Target: hydrogenase maturation protease from Pseudomonadota.

Target sequence: MSTAGPAPLLVFGWGNLSRGDDALGPLCINHLRAAFAHDTRVEFLDDYQLQVEHALDLVGRERVLFIDASVAAQAPFEALPVAPAQDASYSTHAMSPQALLHVYTQLQGTPPPPCTQLAIRADHFGLGEAPTAQALAHLAHAQAWAAQWIDHA

Starting minibinder: MTFEEAAEELIRFAERNGWEVRPFRRKGRNEPVVVVQKVVDGKIKIFLLAMEDGKPVVYPIELYA

Structure prediction before any mutation:
């Protein structure tokens, strides 16, 4: 029964580790990957931004959690469902999770699995800077929330 | 057809027709992909070559500009 399919849970975080608070996505992934190192139900991916081929990583999943830094999120973070939507950000701006889900529907011809975006409040993005103490406090709250999402969702 | 043959065909199509070929890599994965894209009539047209069930597959994708 449990065969070569992918782990049912995917947690995918992105951001630039060298750009202050933009590090929150990959930092969250690093924490969660360590905390759930022996849990075969969940797979963790990180990258500096979403790419069109990441839609392939959504295939076969039961639930997906996207994690990134956001200037628009209320502190400490917001967790909201994601639906497919068209936008033109891929070639000129970072690809959004909504656009990635739109790509998924084109590839598969079916609705994507349930997706949530965990958007961690971020304010400072200086090159070569560490994340701010405030951003790290937000990250800690987001990490606890994401752990419960993996355990109980 | 092998992935390498499919990739050569897609890249030559892209070069002949003025499509951009994105650098060939996937972070943290052994499975290869090739992505070619062009803005046509207010849309971003993309061909994604990937392996599905042991076979190379080209996926047409469109995004609005």
């Amino acid at each position: 029964m449990s065969t070569a399919g992918p782990a049912p849970l995917l947690v995918f975080g992105w951001g630039n580790l060298s750009r202050g608070d933009d590090a929150l996505g990959p930092l969250c992934i690093n924490h969660l990957r360590a905390a759930f190192a022996h849990d075969t139900r969940v797979e963790f991916l990180d990258d500096y931004q979403l790419q069109v081929e990441h839609a392939l990583d959504l295939v076969g999943r039961e639930r997906v959690l996207f994690i990134d830094a956001s200037v628009a999120a209320q502190a400490p973070f917001e967790a909201l469902p994601v639906a497919p939507a068209q936008d033109a950000s891929y070639s000129t701006h970072a690809m959004s999770p909504q656009a990635l889900l739109h790509v998924y529907t084109q590839l598969q011809g079916t609705p994507p699995p349930p997706c949530t975006q965990l958007a961690i409040r971020a304010d400072h993005f200086g090159l070569g800077e560490a994340p701010t103490a405030q951003a790290l406090a937000h990250l800690a709250h987001a990490q606890a929330w994401a752990a419960q999402w993996i355990d109980h969702a | 057809m092998t992935f390498e043959e499919a990739a050569e065909e897609l890249i030559r199509f892209a070069e002949r027709n003025g499509w951009e070929v994105r650098p060939f890599r996937r972070k943290g994965r052994n499975e290869p992909v090739v992505v070619v894209q062009k803005v046509v009539d207010g849309k971003i047209k993309i061909f994604l070559l990937a392996m599905e069930d042991g076979k190379p597959v080209v996926y047409p994708i469109e995004l609005y500009a």

No experiments stand behind these structures or binding outcomes; all are computed predictions.

Under the Ile61Leu variant, interaction with the target was predicted to be unaffected, so the starting design remained the reference. On the binder's fourth strand, Ile61 lay against target Val103 and Leu107. Leucine kept both and reached Gln106, while binder Gln37 lost its hydrogen bond to target Tyr90. This hydrophobic helix surface seemed to accept either isomer.

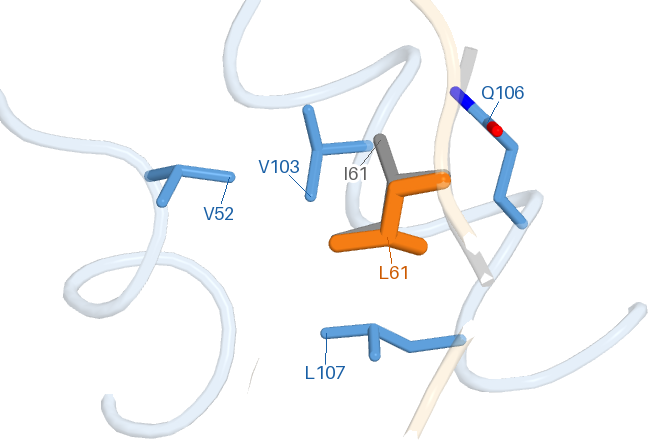
Ile61Leu, with the old side chain in gray, the new one in orange, and target Val52, Val103, Gln106 and Leu107 in blue. Only one of the repeated predictions is pictured each time, with dashes for its possible hydrogen bonds; the text follows the consensus of the predictions, so the two can differ.

My read on the prediction for Ile61Val/Tyr64Asp/Ala65Arg: probably no real difference in affinity. The shorter Val61 held target Val103 but no longer reached Leu107. Asp64 rested against target Gln86 as tyrosine had, and the binder's terminal residue 65 found no lasting partner in either form. None of these mutations was kept.

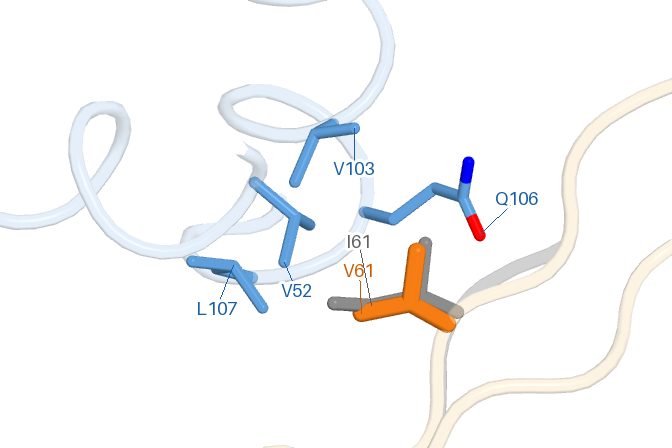
Ile61Val beside target Val52, Val103, Gln106 and Leu107.

Predicted effect on affinity, Ile61Val/Leu63Phe/Tyr64Asn: detrimental. On the fourth strand, Phe63 kept leucine's contacts with target Tyr90 and Val103 and added Met95, Ala99 and His102. Asn64 hydrogen-bonded to target Gln86, and Val61 again gave up Leu107. The broader contacts did not explain the decline. The ring may have fitted poorly, but it was not tested alone.

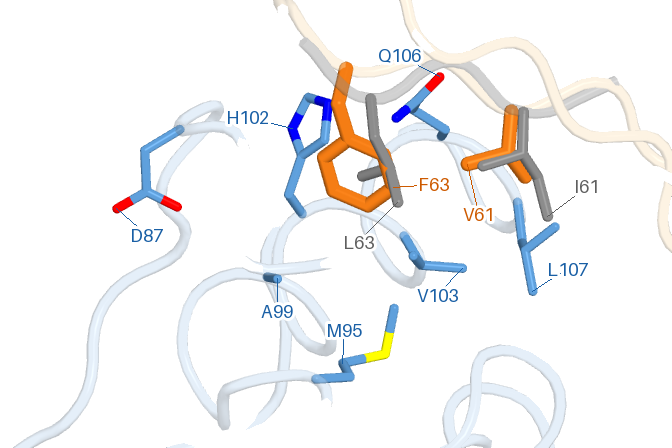
Leu63Phe and Ile61Val with target Met95, Ala99, His102, Val103 and Leu107.

Model output for Arg26Met/Lys27Asn/Ile46Tyr: essentially unaltered binding. Binder Arg26 and Lys27 had formed salt bridges with target Asp57 and Asp46, respectively, and their replacements made no persistent contact. On the third strand, residue 46 switched from target Tyr90 to Val52. The lost bridges were apparently dispensable or offset, perhaps by a new one between binder Arg25 and target Glu53. The reference stayed the same.

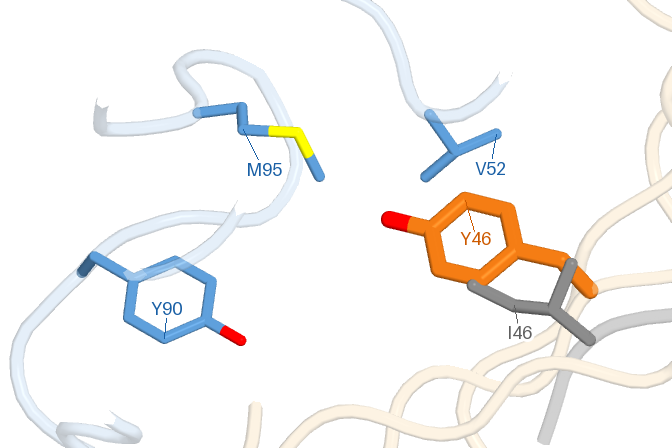
Ile46Tyr near target Val52, Tyr90 and Met95.

For predicted binding, Tyr59Ile was inconsequential and was not carried forward. The fourth-strand tyrosine had spanned target Leu56 and Leu107, whereas isoleucine touched only Leu107. A smaller hydrophobic side chain seemed sufficient here.

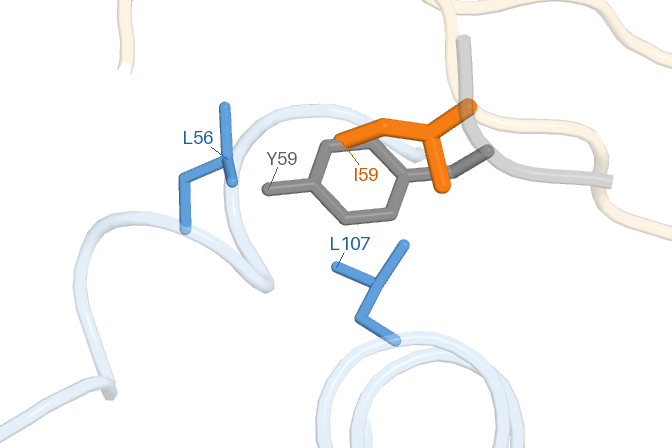
Tyr59Ile with target Leu56 and Leu107.

Under the Leu48Asn variant, the modelled interaction was strongly disfavoured. Leu48, on the third strand, had nestled against target Glu53 and Leu56, and with asparagine the binder could not be placed reliably. As the only mutation, it marked this position as critical, probably because a polar amide could not replace leucine's nonpolar packing against the helix.

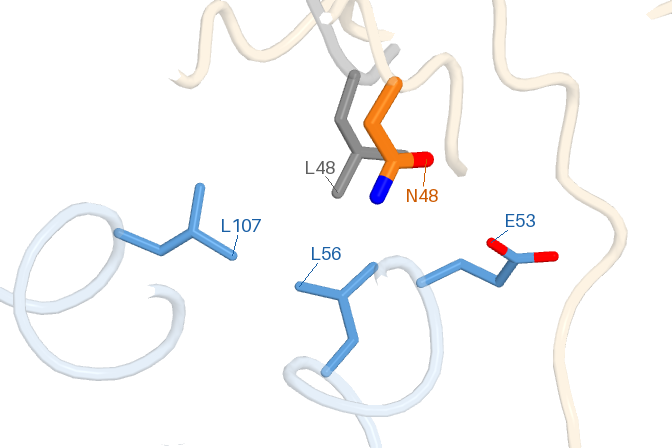
Leu48Asn with target Glu53, Leu56 and Leu107.

My read on Ala65Met: probably no real change in computed affinity. The terminal alanine had no stable partner, and methionine only grazed target Ala88. Binder Ile46 and Ile61 picked up contact with target Val52 without evident benefit, and the reference was retained.

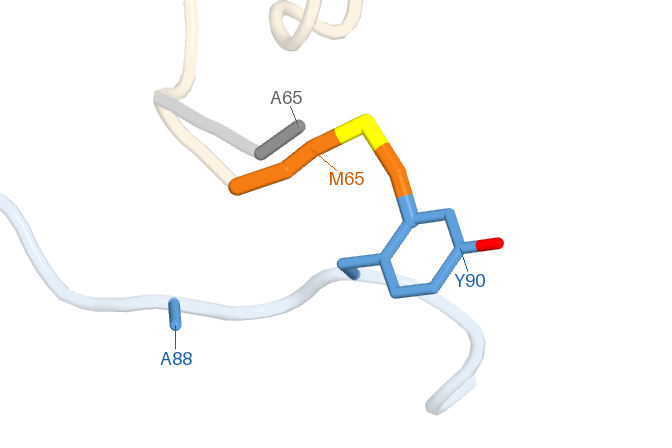
Ala65Met near target Ala88 and Tyr90.

Expected effect on affinity, Val33Arg/Leu63Ile/Ala65Leu: detrimental. On the second strand, Val33 had leaned on target Glu53. Arginine kept that contact, hydrogen-bonded to the Glu53 backbone, reached Leu56 and paired with Asp57. Ile63 retained target Tyr90 and Val103, and Leu65 brushed Ala88. These contacts left the loss unexplained. Confining a long charged side chain at 33 or changing the branching at 63 could each have carried a cost.

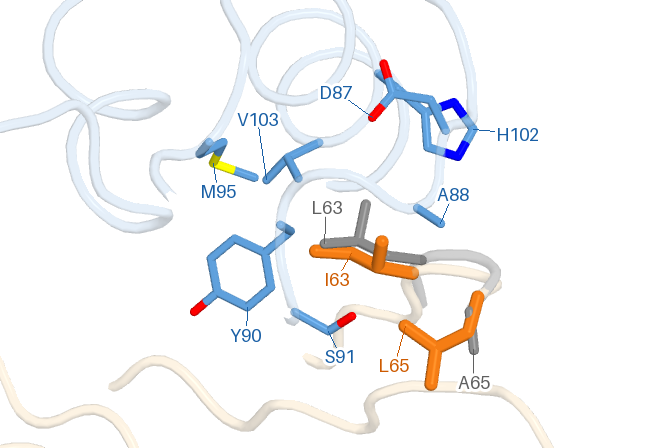
Leu63Ile and Ala65Leu with target Ala88, Tyr90, Met95 and Val103.

Model output for Lys27Asp/Ile44Val/Ile61Asn: severely impaired binding, with no dependable bound structure. In the reference, loop residue Lys27 paired with target Asp46, Ile44 skimmed Ser91, and Ile61 covered Val103 and Leu107. Asp27 may have been repelled by target Asp46 and Asp47, and Asn61 put a polar group where only hydrophobic ones had been tried. The variant did not separate these effects.

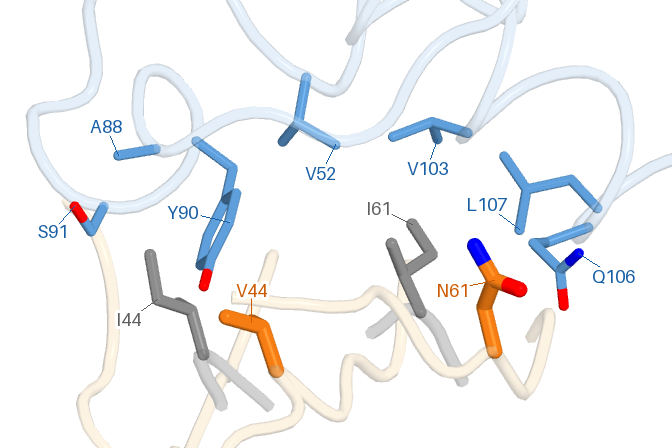
Ile61Asn and Ile44Val with target Tyr90, Ser91, Val103 and Leu107.

For binding to the target, Glu62His was predicted to make no difference, and it was not kept. Both residues hydrogen-bonded to target Gln106 through the backbone of the binder's fourth strand, which probably explained why the side chain mattered little.

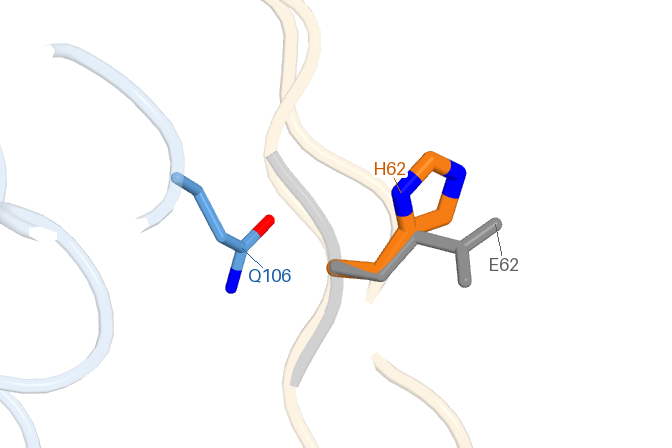
Glu62His beside target Gln106.

Under the Gly28Ser variant, interaction with the target was predicted to be favoured. Glycine, in the loop after the first strand, had made no lasting contact, whereas serine sat against target Asp47 and hydrogen-bonded to His54. Neighbouring binder Arg29 gained contact with target Glu53 and Leu56, although Gln37 lost its bond to target Tyr90. A small hydroxyl side chain plausibly suited this polar patch and may also have steadied the loop. This variant became the reference.

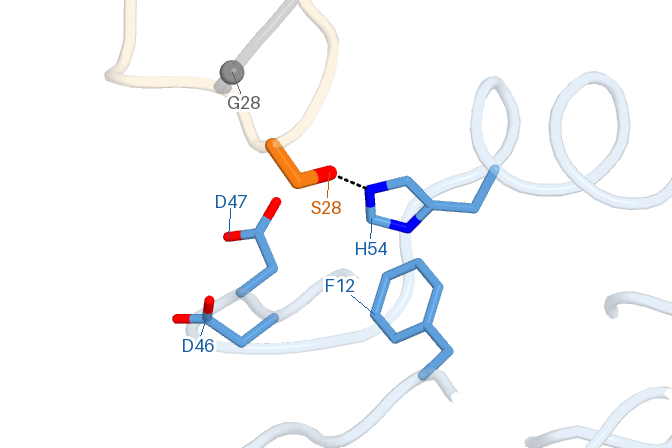
Gly28Ser with target Phe12, Asp46, Asp47 and His54.

My read on the modelled Arg22Pro variant: probably a loss in affinity. On the first strand, Arg22 had hydrogen-bonded to target Gln51 and formed a salt bridge with Glu53. Proline did neither and, lacking a backbone NH, may also have disturbed the strand. A new bridge from binder Arg25 to target Glu53 apparently did not make up the difference.

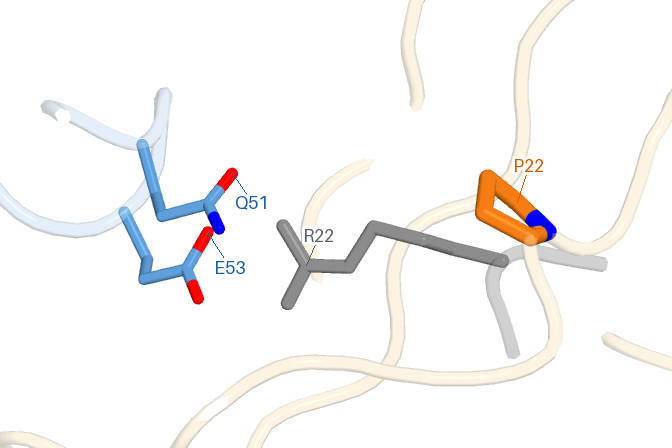
Arg22Pro near target Gln51 and Glu53.

Computed effect on affinity, Arg25His/Arg26Ala/Tyr64Asp: beneficial. His25 gave up the salt bridge to target Asp47. Arg26 had only grazed Asp47 in this reference, while Ala26 settled against target Glu53 and bonded to it through the backbone. Binder Asp64 and Lys27 added backbone hydrogen bonds to target Gln86 and Asp47, respectively. Shorter side chains may have let the first strand approach more closely, but no mutation was isolated, and Tyr64Asp had earlier appeared in a neutral variant. All three were carried into the new reference.

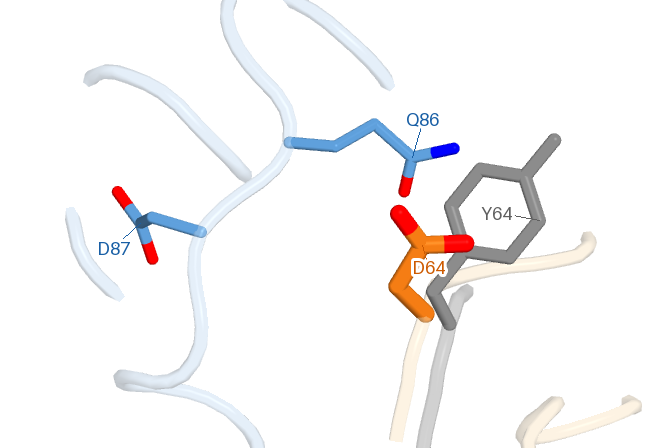
Tyr64Asp beside target Gln86 and Asp87.

Model output for Ser28Thr/Gln37Glu/Asp64Tyr: impaired binding. Ser28 had contacted target Leu45 and hydrogen-bonded to Asp47 and His54, whereas threonine lay against Glu53 and bonded to Asp57. Binder Arg29 moved its salt bridge from target Asp57 to Glu43, suggesting a repositioned loop. Glu37, on the second strand, lost the hydrogen bond to target Tyr90 that glutamine had regained in this reference, and Tyr64 lost the backbone bond to Gln86. Any of these changes could have contributed.

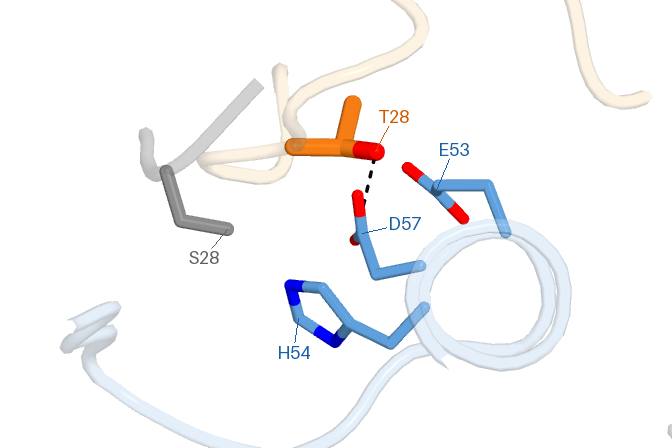
Ser28Thr with target Glu53, His54 and Asp57, the old binder superimposed on the new pose.

For predicted binding, Arg22Tyr/Phe24Leu/Leu48Glu was very harmful, and no trustworthy complex emerged. In the reference, Arg22 had bonded to target Gln51 and Glu53, Phe24 had touched Gln51, and Leu48 had rested on Glu53 and Leu56. Glutamate at 48 would replace hydrophobic packing with a negative charge beside target Glu53. That reading agreed with Leu48Asn, though the other mutations may have added to the damage.

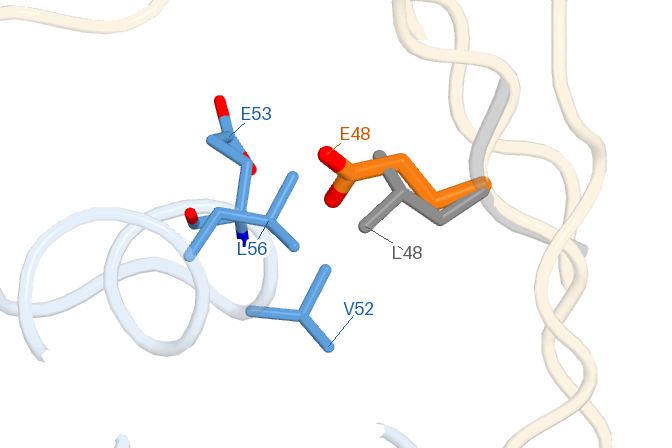
Leu48Glu with target Val52, Glu53 and Leu56, the variant overlaid on the earlier design's pose.

Under the Phe24Ala variant, the computed interaction was favoured. The first-strand phenylalanine had lain against target Gln51, and alanine met Glu53 instead. Binder Lys27 gained packing with target Phe12 and Leu45 and a hydrogen bond to the Asp46 backbone, while losing its Asp46 salt bridge and its backbone bond to Asp47. Binder Ala26 no longer packed against target Glu53. Removing the ring seemed to let the strand and loop resettle, and this variant became the reference.

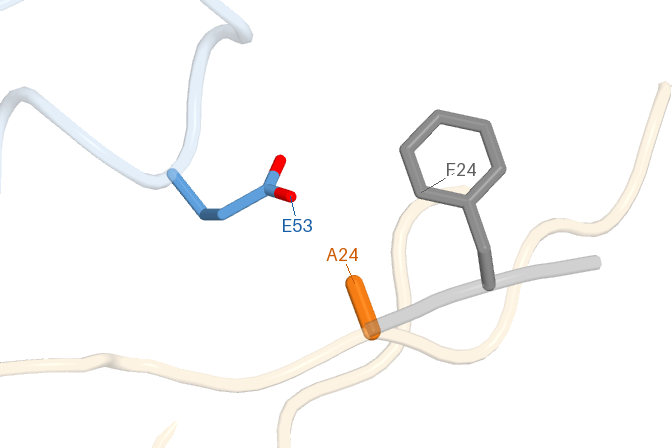
Phe24Ala beside target Glu53, the old binder superimposed on the new pose.

My read on Arg22Ser/Val39Met/Leu48Gly: probably a large loss in predicted affinity. The binder had no well-defined position on the target. Val39, on the second strand, had made no regular contact, but Arg22 had engaged target Gln51 and Glu53, and Leu48 had covered Glu53 and Leu56. Given the single mutations at 22 and 48, losing those side chains was the likelier cause.

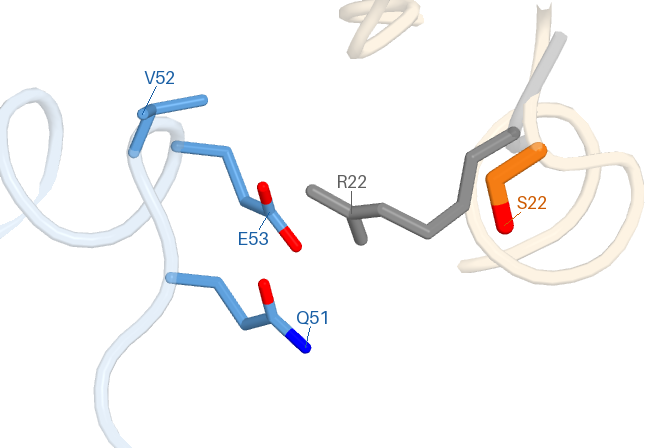
Arg22Ser with target Gln51, Val52 and Glu53, the variant overlaid on the earlier design's pose.

The best design of the series carried Phe24Ala/Arg25His/Arg26Ala/Gly28Ser/Tyr64Asp. It was predicted to bind far better than the start, with a confidently modelled interface.

Final minibinder: MTFEEAAEELIRFAERNGWEVRPAHAKSRNEPVVVVQKVVDGKIKIFLLAMEDGKPVVYPIELDA

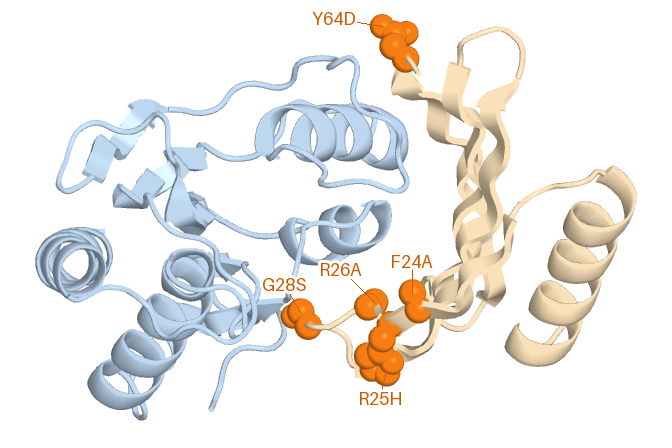
The final complex, with the target in pale blue, the binder in pale orange, and side chains that differ from the start as orange spheres.

Overall, the predictions favoured a hydrophobic sheet face laid across the target's helices. Binder Leu48, against target Glu53 and Leu56, was the clearest requirement, since every variant that made it polar, acidic or glycine fared far worse. Around it, binder Val33 met target Glu53, Val35 and Ile46 met Val52, and Tyr59, Ile61 and Leu63 covered the Val103 and Leu107 patch. Positions 59 and 61 tolerated aliphatic replacements, while the side chains tried at 62 and 65 appeared to matter little.

Along the polar edge, the predictions favoured binder Arg22 against target Gln51 and Glu53, alanine at 24 and serine at 28. Ser28 changed partners as the design changed, ending with hydrogen bonds to target Glu43, Asp57 and Arg61, so its exact placement was less certain than its benefit. Binder His25, Ala26 and Asp64 were supported only as a group. The predictions argued against proline at 22 and, from combined mutations alone, advised caution with Asp27, Thr28, Arg33, Glu37, Asn61, and Phe or Ile at 63. Extra contacts or salt bridges did not by themselves mean better predicted binding.